# Fitting a nanobody to a NIPSNAP family protein

How does a binder grip a surface where oily and charged groups lie side by side? The target, a NIPSNAP family protein from Oricola, poses this problem across a site built from helix and strand. Burying hydrocarbon generally pays, whereas taking water from a charge is costly unless a partner replaces it. Every structure and outcome here is computed, and none is measured.

Target sequence: MLYEMRVYEHVEGCADKVRQRFIEEVVPRLPGHGIELLGVFTDADSGMLTYLTRYEDEEARDKAWASFGGDEGWKAAKAASEANGPLIAKQHKTVLKPLVPGLPNS

Starting nanobody: QVQLVESGGGLVQPGGSLRLSCAASGFPFSKLVMNWYRQVPGQGLEWVTSILLNDITLYADSVKGRFTVSRDNPKSTVSLQMNSLKPEDTGVYYCMAIEVSPSAKKHWGQGTQVTVSS

Here is the predicted structure of the unmutated complex.
């Protein structure tokens, strides 16, 4: 099992838009692309969107995100939401190994 | 066809509380991402909160700590508990459901009025 944490550094003033787009356009599409969402958080200090995903292995993760990136519904939603510029300045991706067996909500 | 019916709106004094409810039908409720939006007078639609399939909740900064969203899958309902209400919370509150599907189809309720005024 491969776990990954992603953190979205939002563009100034775009925190709520990043969260809204993630919920409305990303979350409902994740299962169809083989992406398992384990948890979604906002950083208590920065407000940055933080979420955990799980995959069988690194190849499965790469295939899943390639599949998601080619999703026409997602591409259209991203283009529309970013008509006035990007919402996310940087993404940080961290591969994680479980320290203890089993995560909740799996 | 998904149908959403909101209830529980009304007039309340600042500092008061209201509980909104939204009943969903026409799609497996366990496969709907449920959301609350509000239309504040003179502004566009504002996202308020969402509850995902595994009861993961997210809140807009303006309501965090005051509002609580919950879902009851057996009853096909989502609820919004609104505490410490302020005049700026006044608006029409809409329930919105998103199908967990390739189309991510969105469905809107008719809205329920919330007025926070002394």
């Amino acid at each position: 099992m491969l776990y990954e944490m992603r953190v979205y550094e939002h563009v100034e003033g775009c925190a709520d838009k990043v969260r809204q787009r993630f919920i409305e356009e990303v979350v409902p599409r994740l299962p169809g692309h083989g992406i398992e969402l384990l948890g979604v958080f906002t950083d208590a200090d920065s407000g940055m969107l933080t979420y955990l995903t799980r995959y069988e292995d690194e190849e499965a993760r790469d295939k899943a995100w390639a599949s998601f990136g080619g999703d026409e519904g997602w591409k259209a939603a991203k283009a529309a939401s970013e008509a006035n510029g990007p919402l996310i300045a940087k993404q940080h991706k961290t591969v994680l190994k479980p320290l203890v067996p089993g995560l909740p909500n799996s | 066809q998904v149908q959403l019916v909101e209830s529980g709106g009304g007039l309340v004094q600042p500092g008061g509380s209201l509980r909104l409810s939204c009943a969903a039908s026409g799609f497996p409720f366990s496969k709907l991402v449920m959301n609350w939006y509000r239309q504040v007078p003179g502004q566009g639609l504002e996202w308020v909160t969402s509850i995902l399939l595994n009861d993961i909740t997210l809140y807009a900064d303006s309501v965090k700590g005051r509002f609580t969203v919950s879902r009851d899958n057996p009853k096909s309902t989502v609820s919004l508990q609104m505490n410490s209400l302020k005049p700026e919370d006044t608006g029409v509150y809409y329930c919105m459901a998103i199908e967990v599907s390739p189309s991510a189809k969105k469905h809107w309720g008719q809205g329920t009025q919330v007025t926070v005024s002394s």

Numbering runs sequentially along each chain. Each trial mutates the working design, the best so far, which is initially the starting nanobody.

## Trial 1: Asn54Phe and Ile56Leu

Q: In the binder's CDR2 loop, Asn54 grazes target Leu37 and Asn105, while Ile56 rests on target strand residues Leu38, Gly39 and Val40. How do phenylalanine and leucine fare?

A: The calculation strongly disfavors them and finds no reliable pose. Added bulk or altered branching may be responsible.

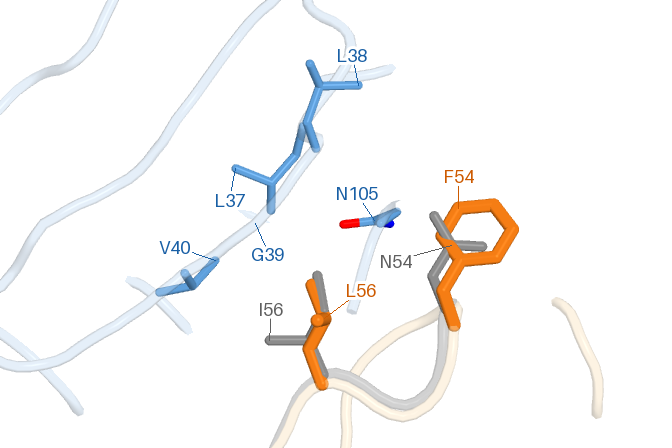
Asn54Phe and Ile56Leu beside target Leu37 to Val40, with old side chains gray, new ones orange and target residues blue. In every panel, a dashed line is a polar contact in that particular model; the text goes by what most predictions agree on, which may be fewer bonds.

## Trial 2: Pro102Asp

Q: Pro102 in CDR3 brushes target Arg29. What does a negative charge do here?

A: The prediction hardly moves, so proline stays. Aspartate forms a backbone hydrogen bond with Arg29, but no salt bridge appears.

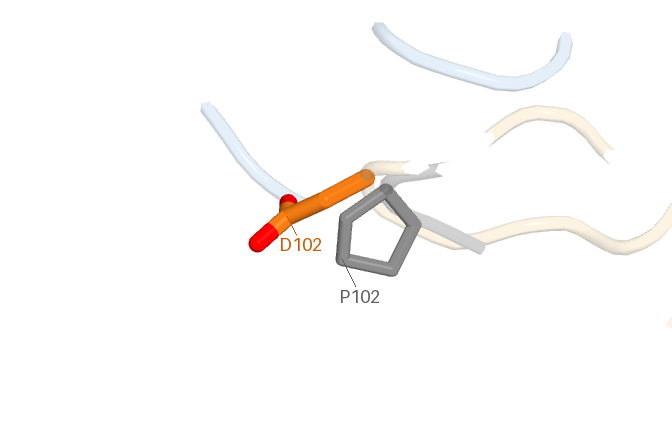
Pro102Asp in the binder.

## Trial 3: Leu52His and Ile98Ser

Q: Leu52 in CDR2 meets target Val27, and Ile98 in CDR3 meets target Glu24 and Pro28. What if both become polar?

A: This is expected to hurt badly, and the pose becomes uncertain. The helical surface probably needs nonpolar cover from one or both.

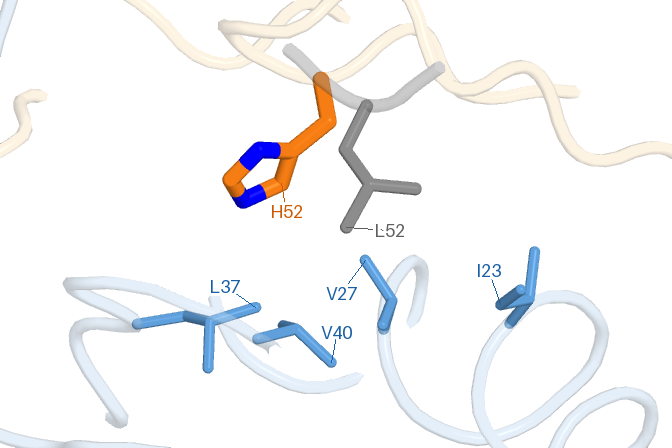
Leu52His near target Ile23, Val27, Leu37 and Val40.

## Trial 4: Leu52Ile and Ser101Leu

Q: Binder Leu52 lies against target Val27, while Ser101 in CDR3 skims target Pro28 and Arg29. What about isoleucine and leucine?

A: The calculation is indifferent, and neither is kept. Ile52 still meets Val27, joined by binder Leu53, while Leu101 only grazes Pro28.

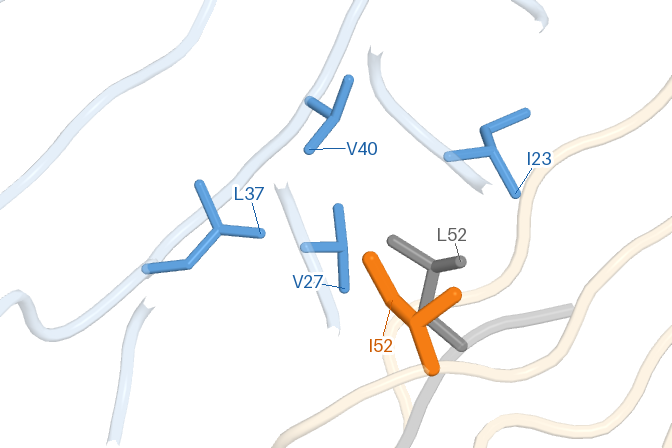
Leu52Ile near target Ile23, Val27, Leu37 and Val40.

## Trial 5: Ser101Asn and Lys106Phe

Q: In CDR3, Ser101 skims target Pro28 and Arg29, and Lys106 forms salt bridges with target Glu24 and Glu25. What follows from asparagine and phenylalanine?

A: The pair is heavily disfavored, with no dependable pose. Losing the positive charge is the likelier cause, though it is not isolated here.

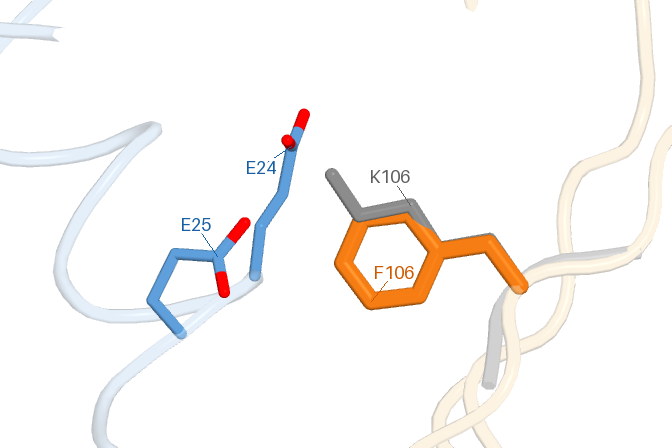
Lys106Phe beside target Glu24 and Glu25.

## Trial 6: Asn54Ile and Glu99Ser

Q: Binder Asn54 lightly touches target Leu37 and Asn105, and Glu99 in CDR3 just reaches target Pro28. How do isoleucine and serine compare?

A: They are expected to hurt greatly, leaving the nanobody without a clear placement. Such faint original contacts do not explain why.

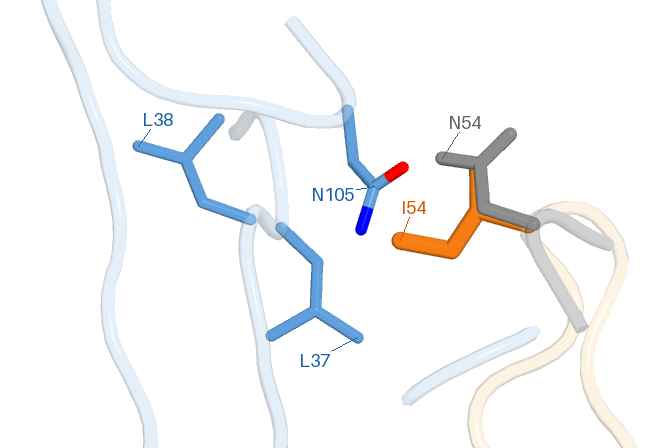
Asn54Ile near target Leu37, Leu38 and Asn105.

## Trial 7: Val100Phe

Q: Val100 in CDR3 sits against target Pro28 and Pro31. What does an aromatic ring do there?

A: The calculation disfavors it sharply, and no trustworthy pose emerges. The space beside these prolines is probably too tight for phenylalanine.

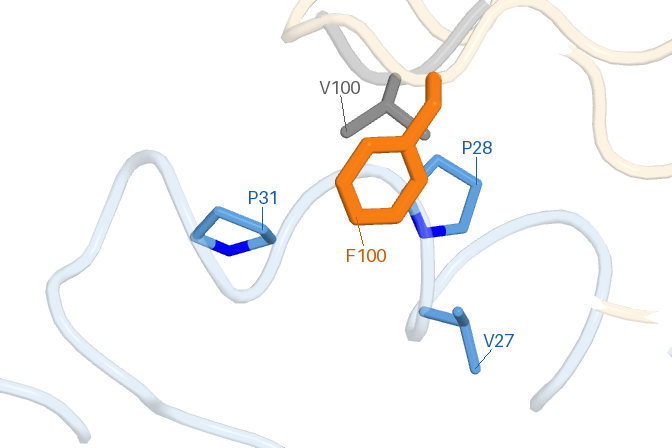
Val100Phe beside target Val27, Pro28 and Pro31.

## Trial 8: Ile56Phe and Ser101Gly

Q: Binder Ile56 covers target Leu38 to Val40, and binder Ser101 brushes target Pro28 and Arg29. What about phenylalanine and glycine?

A: The pair is favored and enters the working design. Phe56 lies on target Gly39, whose lack of a side chain may leave room for a ring. Gly101 hydrogen-bonds to Pro28, backbone to backbone, and binder Ser103 gains a backbone hydrogen bond with Arg29. Either mutation could supply the benefit.

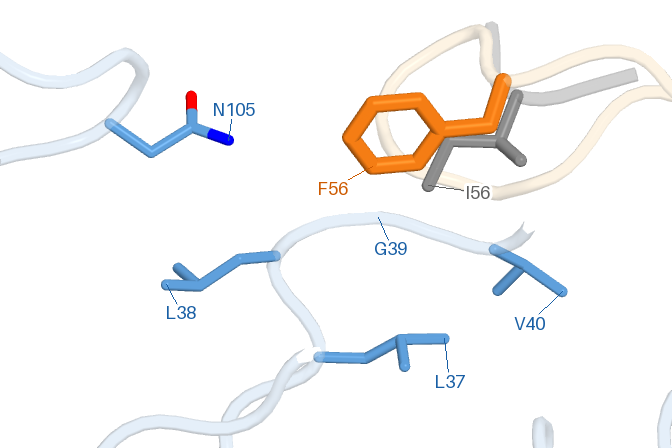
Ile56Phe beside target Leu37 to Val40.

## Trial 9: Asn35Lys and Phe56Pro

Q: Asn35 in CDR1 grazes target Ile23, and binder Phe56 covers target Gly39. What happens with lysine and proline?

A: These are expected to hurt severely, and the pose is unresolved. Lysine may bring charge into an oily patch, or proline may distort CDR2.

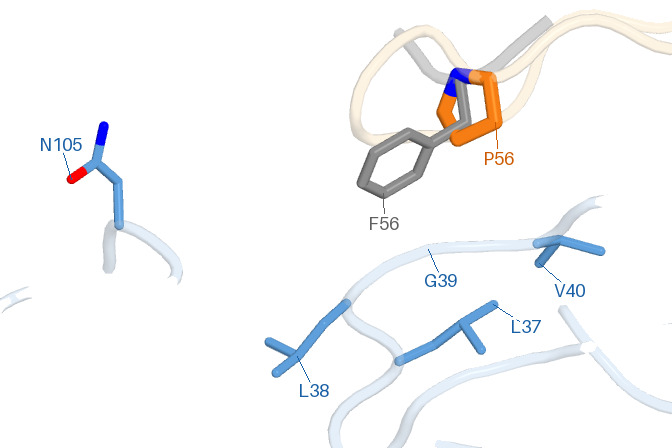
Phe56Pro beside target Leu37 to Val40.

## Trial 10: Leu52Val

Q: In the working design, Leu52 now leans on target Val40. What does a shorter side chain do?

A: Valine is expected to help and is carried forward. It meets target Ile23 and Val27. In the binder's framework, Tyr37 gains a hydrogen bond to target Gln20, and Trp47 reaches target Asp16 and Gln20. Although binder Asn54 and Ser103 lose hydrogen bonds, less bulk may seat the nanobody better on the helix.

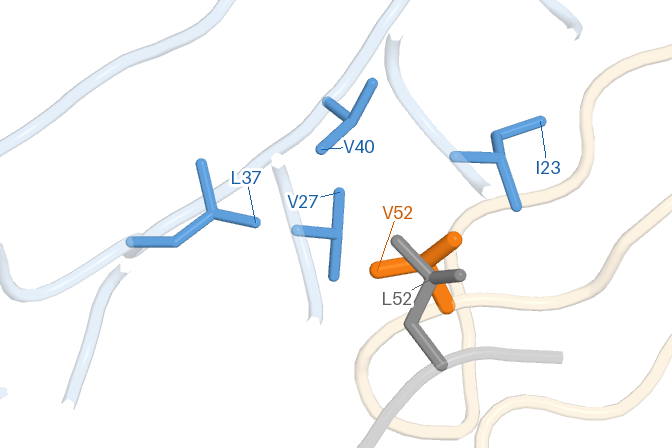
Leu52Val near target Ile23, Val27, Leu37 and Val40.

## Trial 11: Leu58Met and Val100Leu

Q: Leu58 in CDR2 contacts target Arg19, Ile23 and Val40, and binder Val100 contacts target Pro31. What if both grow longer?

A: The calculation strongly disfavors this. Met58 additionally reaches target Phe41 and Leu49, but Leu100 leaves Pro31. Binder Trp47 and Leu53 lose target Ile23 and Leu38, respectively, suggesting that extra length displaces neighboring contacts.

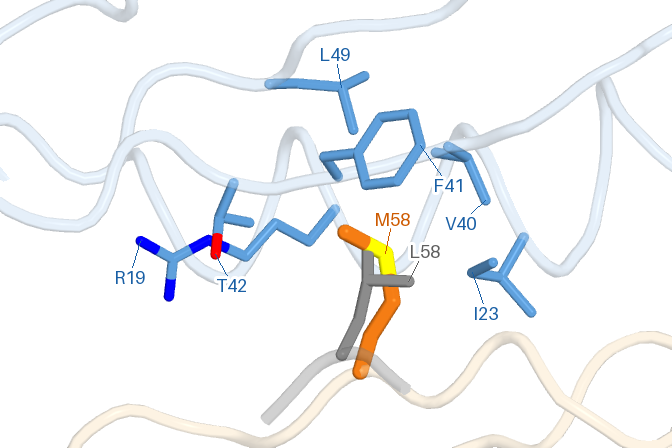
Leu58Met among target Arg19, Ile23, Val40, Phe41 and Leu49.

## Trial 12: Val52Ile and Pro102Leu

Q: Binder Val52 meets target Ile23 and Val27, while binder Pro102 skims target Arg29. How do isoleucine and leucine fare?

A: They are expected to hurt. Leu102 gains a backbone hydrogen bond with Arg29 and reaches target Gly32 and His33. However, Ile52 trades Ile23 for target Val40, and binder Leu53 loses target Leu38. Regaining bulk at position 52 may undo valine's fit.

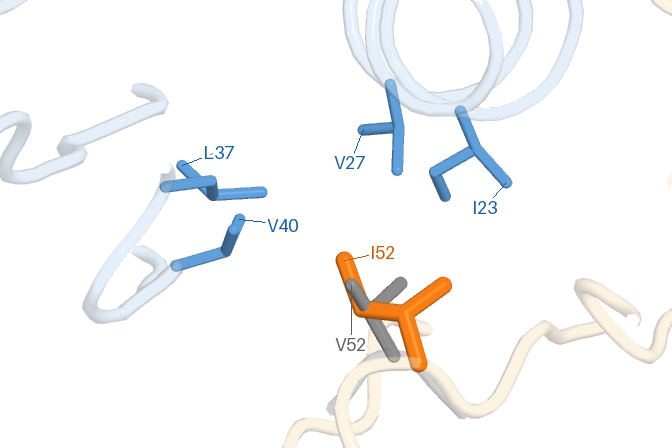
Val52Ile near target Ile23, Val27, Leu37 and Val40.

## Trial 13: Val33Ile and Met96Asn

Q: Val33 in CDR1 scarcely reaches target Ile23 and Val27, and Met96 in CDR3 rests on target Glu24. What do isoleucine and asparagine bring?

A: The calculation favors the pair, and both stay. Ile33 settles against target Val27 and Pro28, Asn96 has no lasting target contact, and binder Tyr37 loses its bond to target Gln20. Isoleucine may fill a gap, though its contribution cannot be separated.

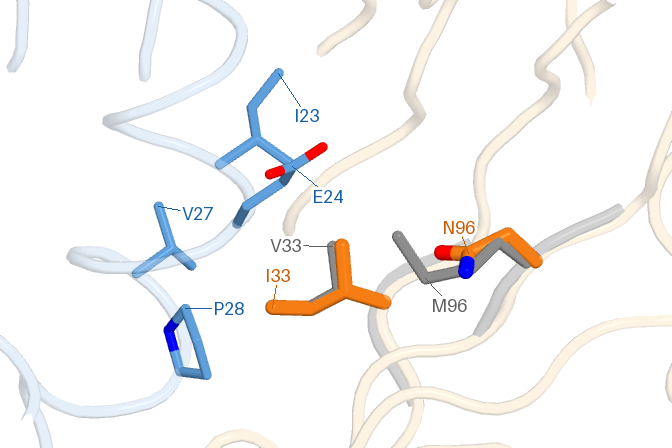
Val33Ile and Met96Asn near target Ile23, Glu24, Val27 and Pro28.

## Trial 14: Lys106Leu

Q: Binder Lys106 lies along target Glu24 and pairs with its charge and that of Glu25. Can leucine stand in?

A: The swap is expected to hurt greatly, and no credible pose remains. Since leucine offers only hydrocarbon, the salt bridges probably matter, consistent with trial 5.

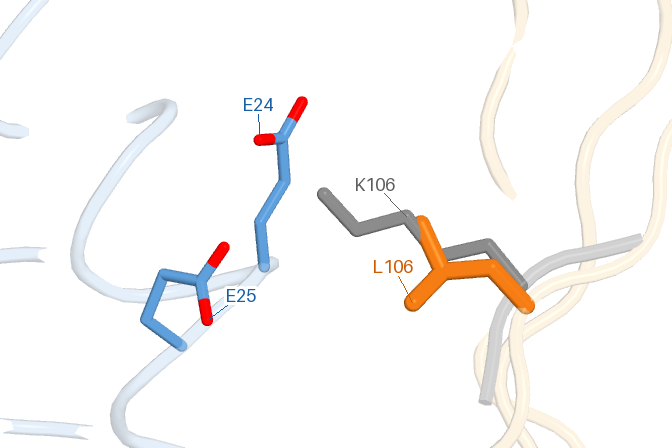
Lys106Leu beside target Glu24 and Glu25.

## Trial 15: Leu58Ser and Ser103Leu

Q: Binder Leu58 touches target Arg19, Ile23, Val40 and Thr42, while Ser103 in CDR3 grazes target Arg29. What if they exchange side chains?

A: The exchange is heavily disfavored. Both new residues make only glancing contact, and binder Trp47 and Leu53 lose packing. Serine probably leaves a hollow that the distant leucine cannot compensate for.

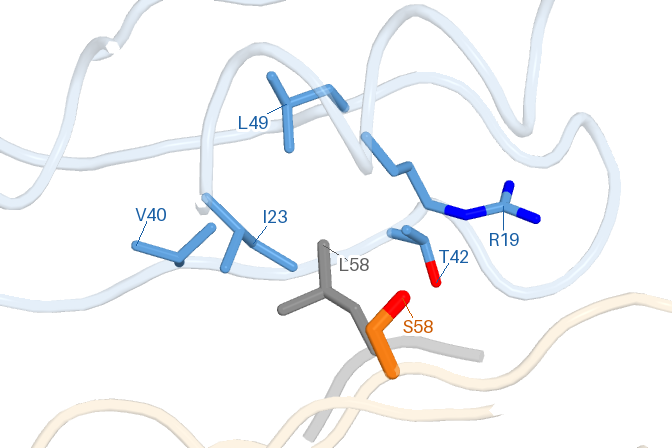
Leu58Ser among target Arg19, Ile23, Val40, Thr42 and Leu49.

## Trial 16: Asn35Gly and Asp55Asn

Q: Binder Asn35 brushes target Ile23, and Asp55 in CDR2 has no persistent target contact. What follows from glycine and asparagine?

A: Together they are expected to help, and both are adopted. Neither holds a target contact, so the effect seems indirect. Binder Leu58 trades target Arg19 for Leu49, while target Ile23 gains binder Ile98 and loses binder Val52.

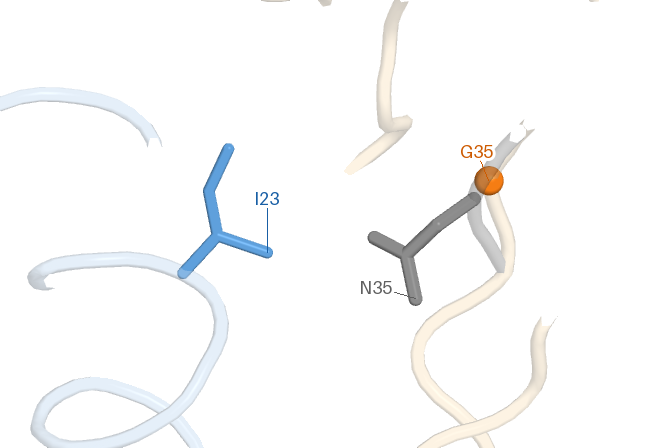
Asn35Gly near target Ile23.

## Trial 17: Ile33Trp and Ser103Ala

Q: Binder Ile33 rests on target Val27 and Pro28, and binder Ser103 skims target Arg29. How do tryptophan and alanine compare?

A: The calculation disfavors them strongly and yields no convincing pose. Tryptophan may overfill the space, though alanine could contribute.

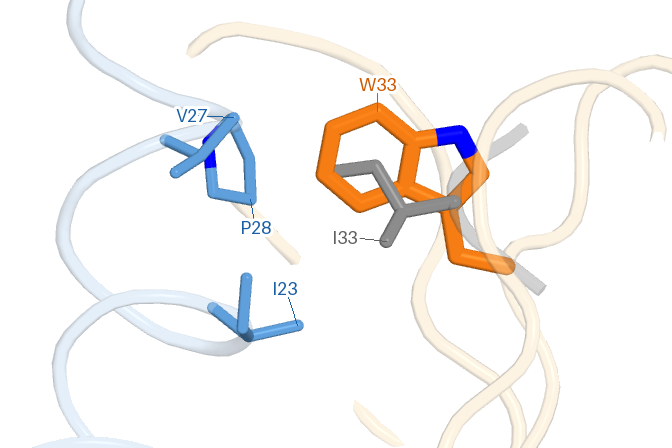
Ile33Trp near target Ile23, Val27 and Pro28.

## What this target wants

The best design comes from trial 16 and is strongly favored over the start. It carries Val33Ile, Asn35Gly, Leu52Val, Asp55Asn, Ile56Phe, Met96Asn and Ser101Gly.

Final nanobody: QVQLVESGGGLVQPGGSLRLSCAASGFPFSKLIMGWYRQVPGQGLEWVTSIVLNNFTLYADSVKGRFTVSRDNPKSTVSLQMNSLKPEDTGVYYCNAIEVGPSAKKHWGQGTQVTVSS

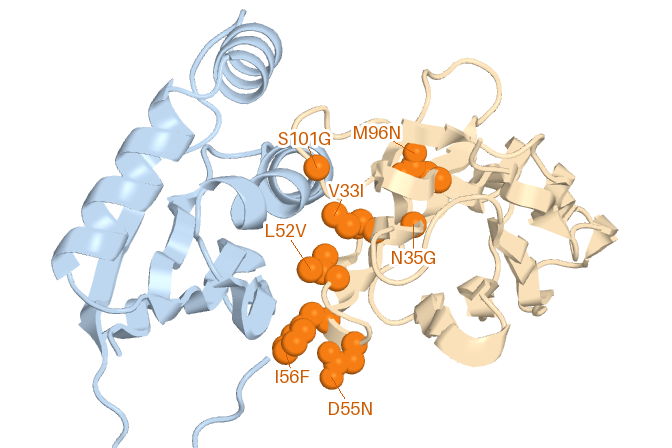
The final complex, with the target pale blue, the binder pale orange and mutated side chains as orange spheres.

The predictions favor compact, branched hydrocarbon at binder positions 33, 52, 98 and 100, covering target Ile23, Val27, Pro28 and Pro31. Binder Leu53 and Phe56 lie along the target's strand, binder Leu58 spans helix and strand, and framework Trp47 covers the helix from target Asp16 to Ile23.

Among polar contacts, they favor a positive side chain at binder position 106, facing target Glu24 and Glu25. The modelled interface also pairs binder Tyr37 with target Glu24 and binder Asp61 with target Arg19, neither tested by mutation, while binder Gly101 and Pro102 make backbone hydrogen bonds.

The clearest predicted penalties come from a ring at binder position 100 and a hydrocarbon at 106. Paired mutations also caution against tryptophan at 33, proline at 56, hydrophobic residues at 54, and polar ones at 52, 58 or 98. Overall, the calculation favors side chains sized to their space over those that simply touch more of the target.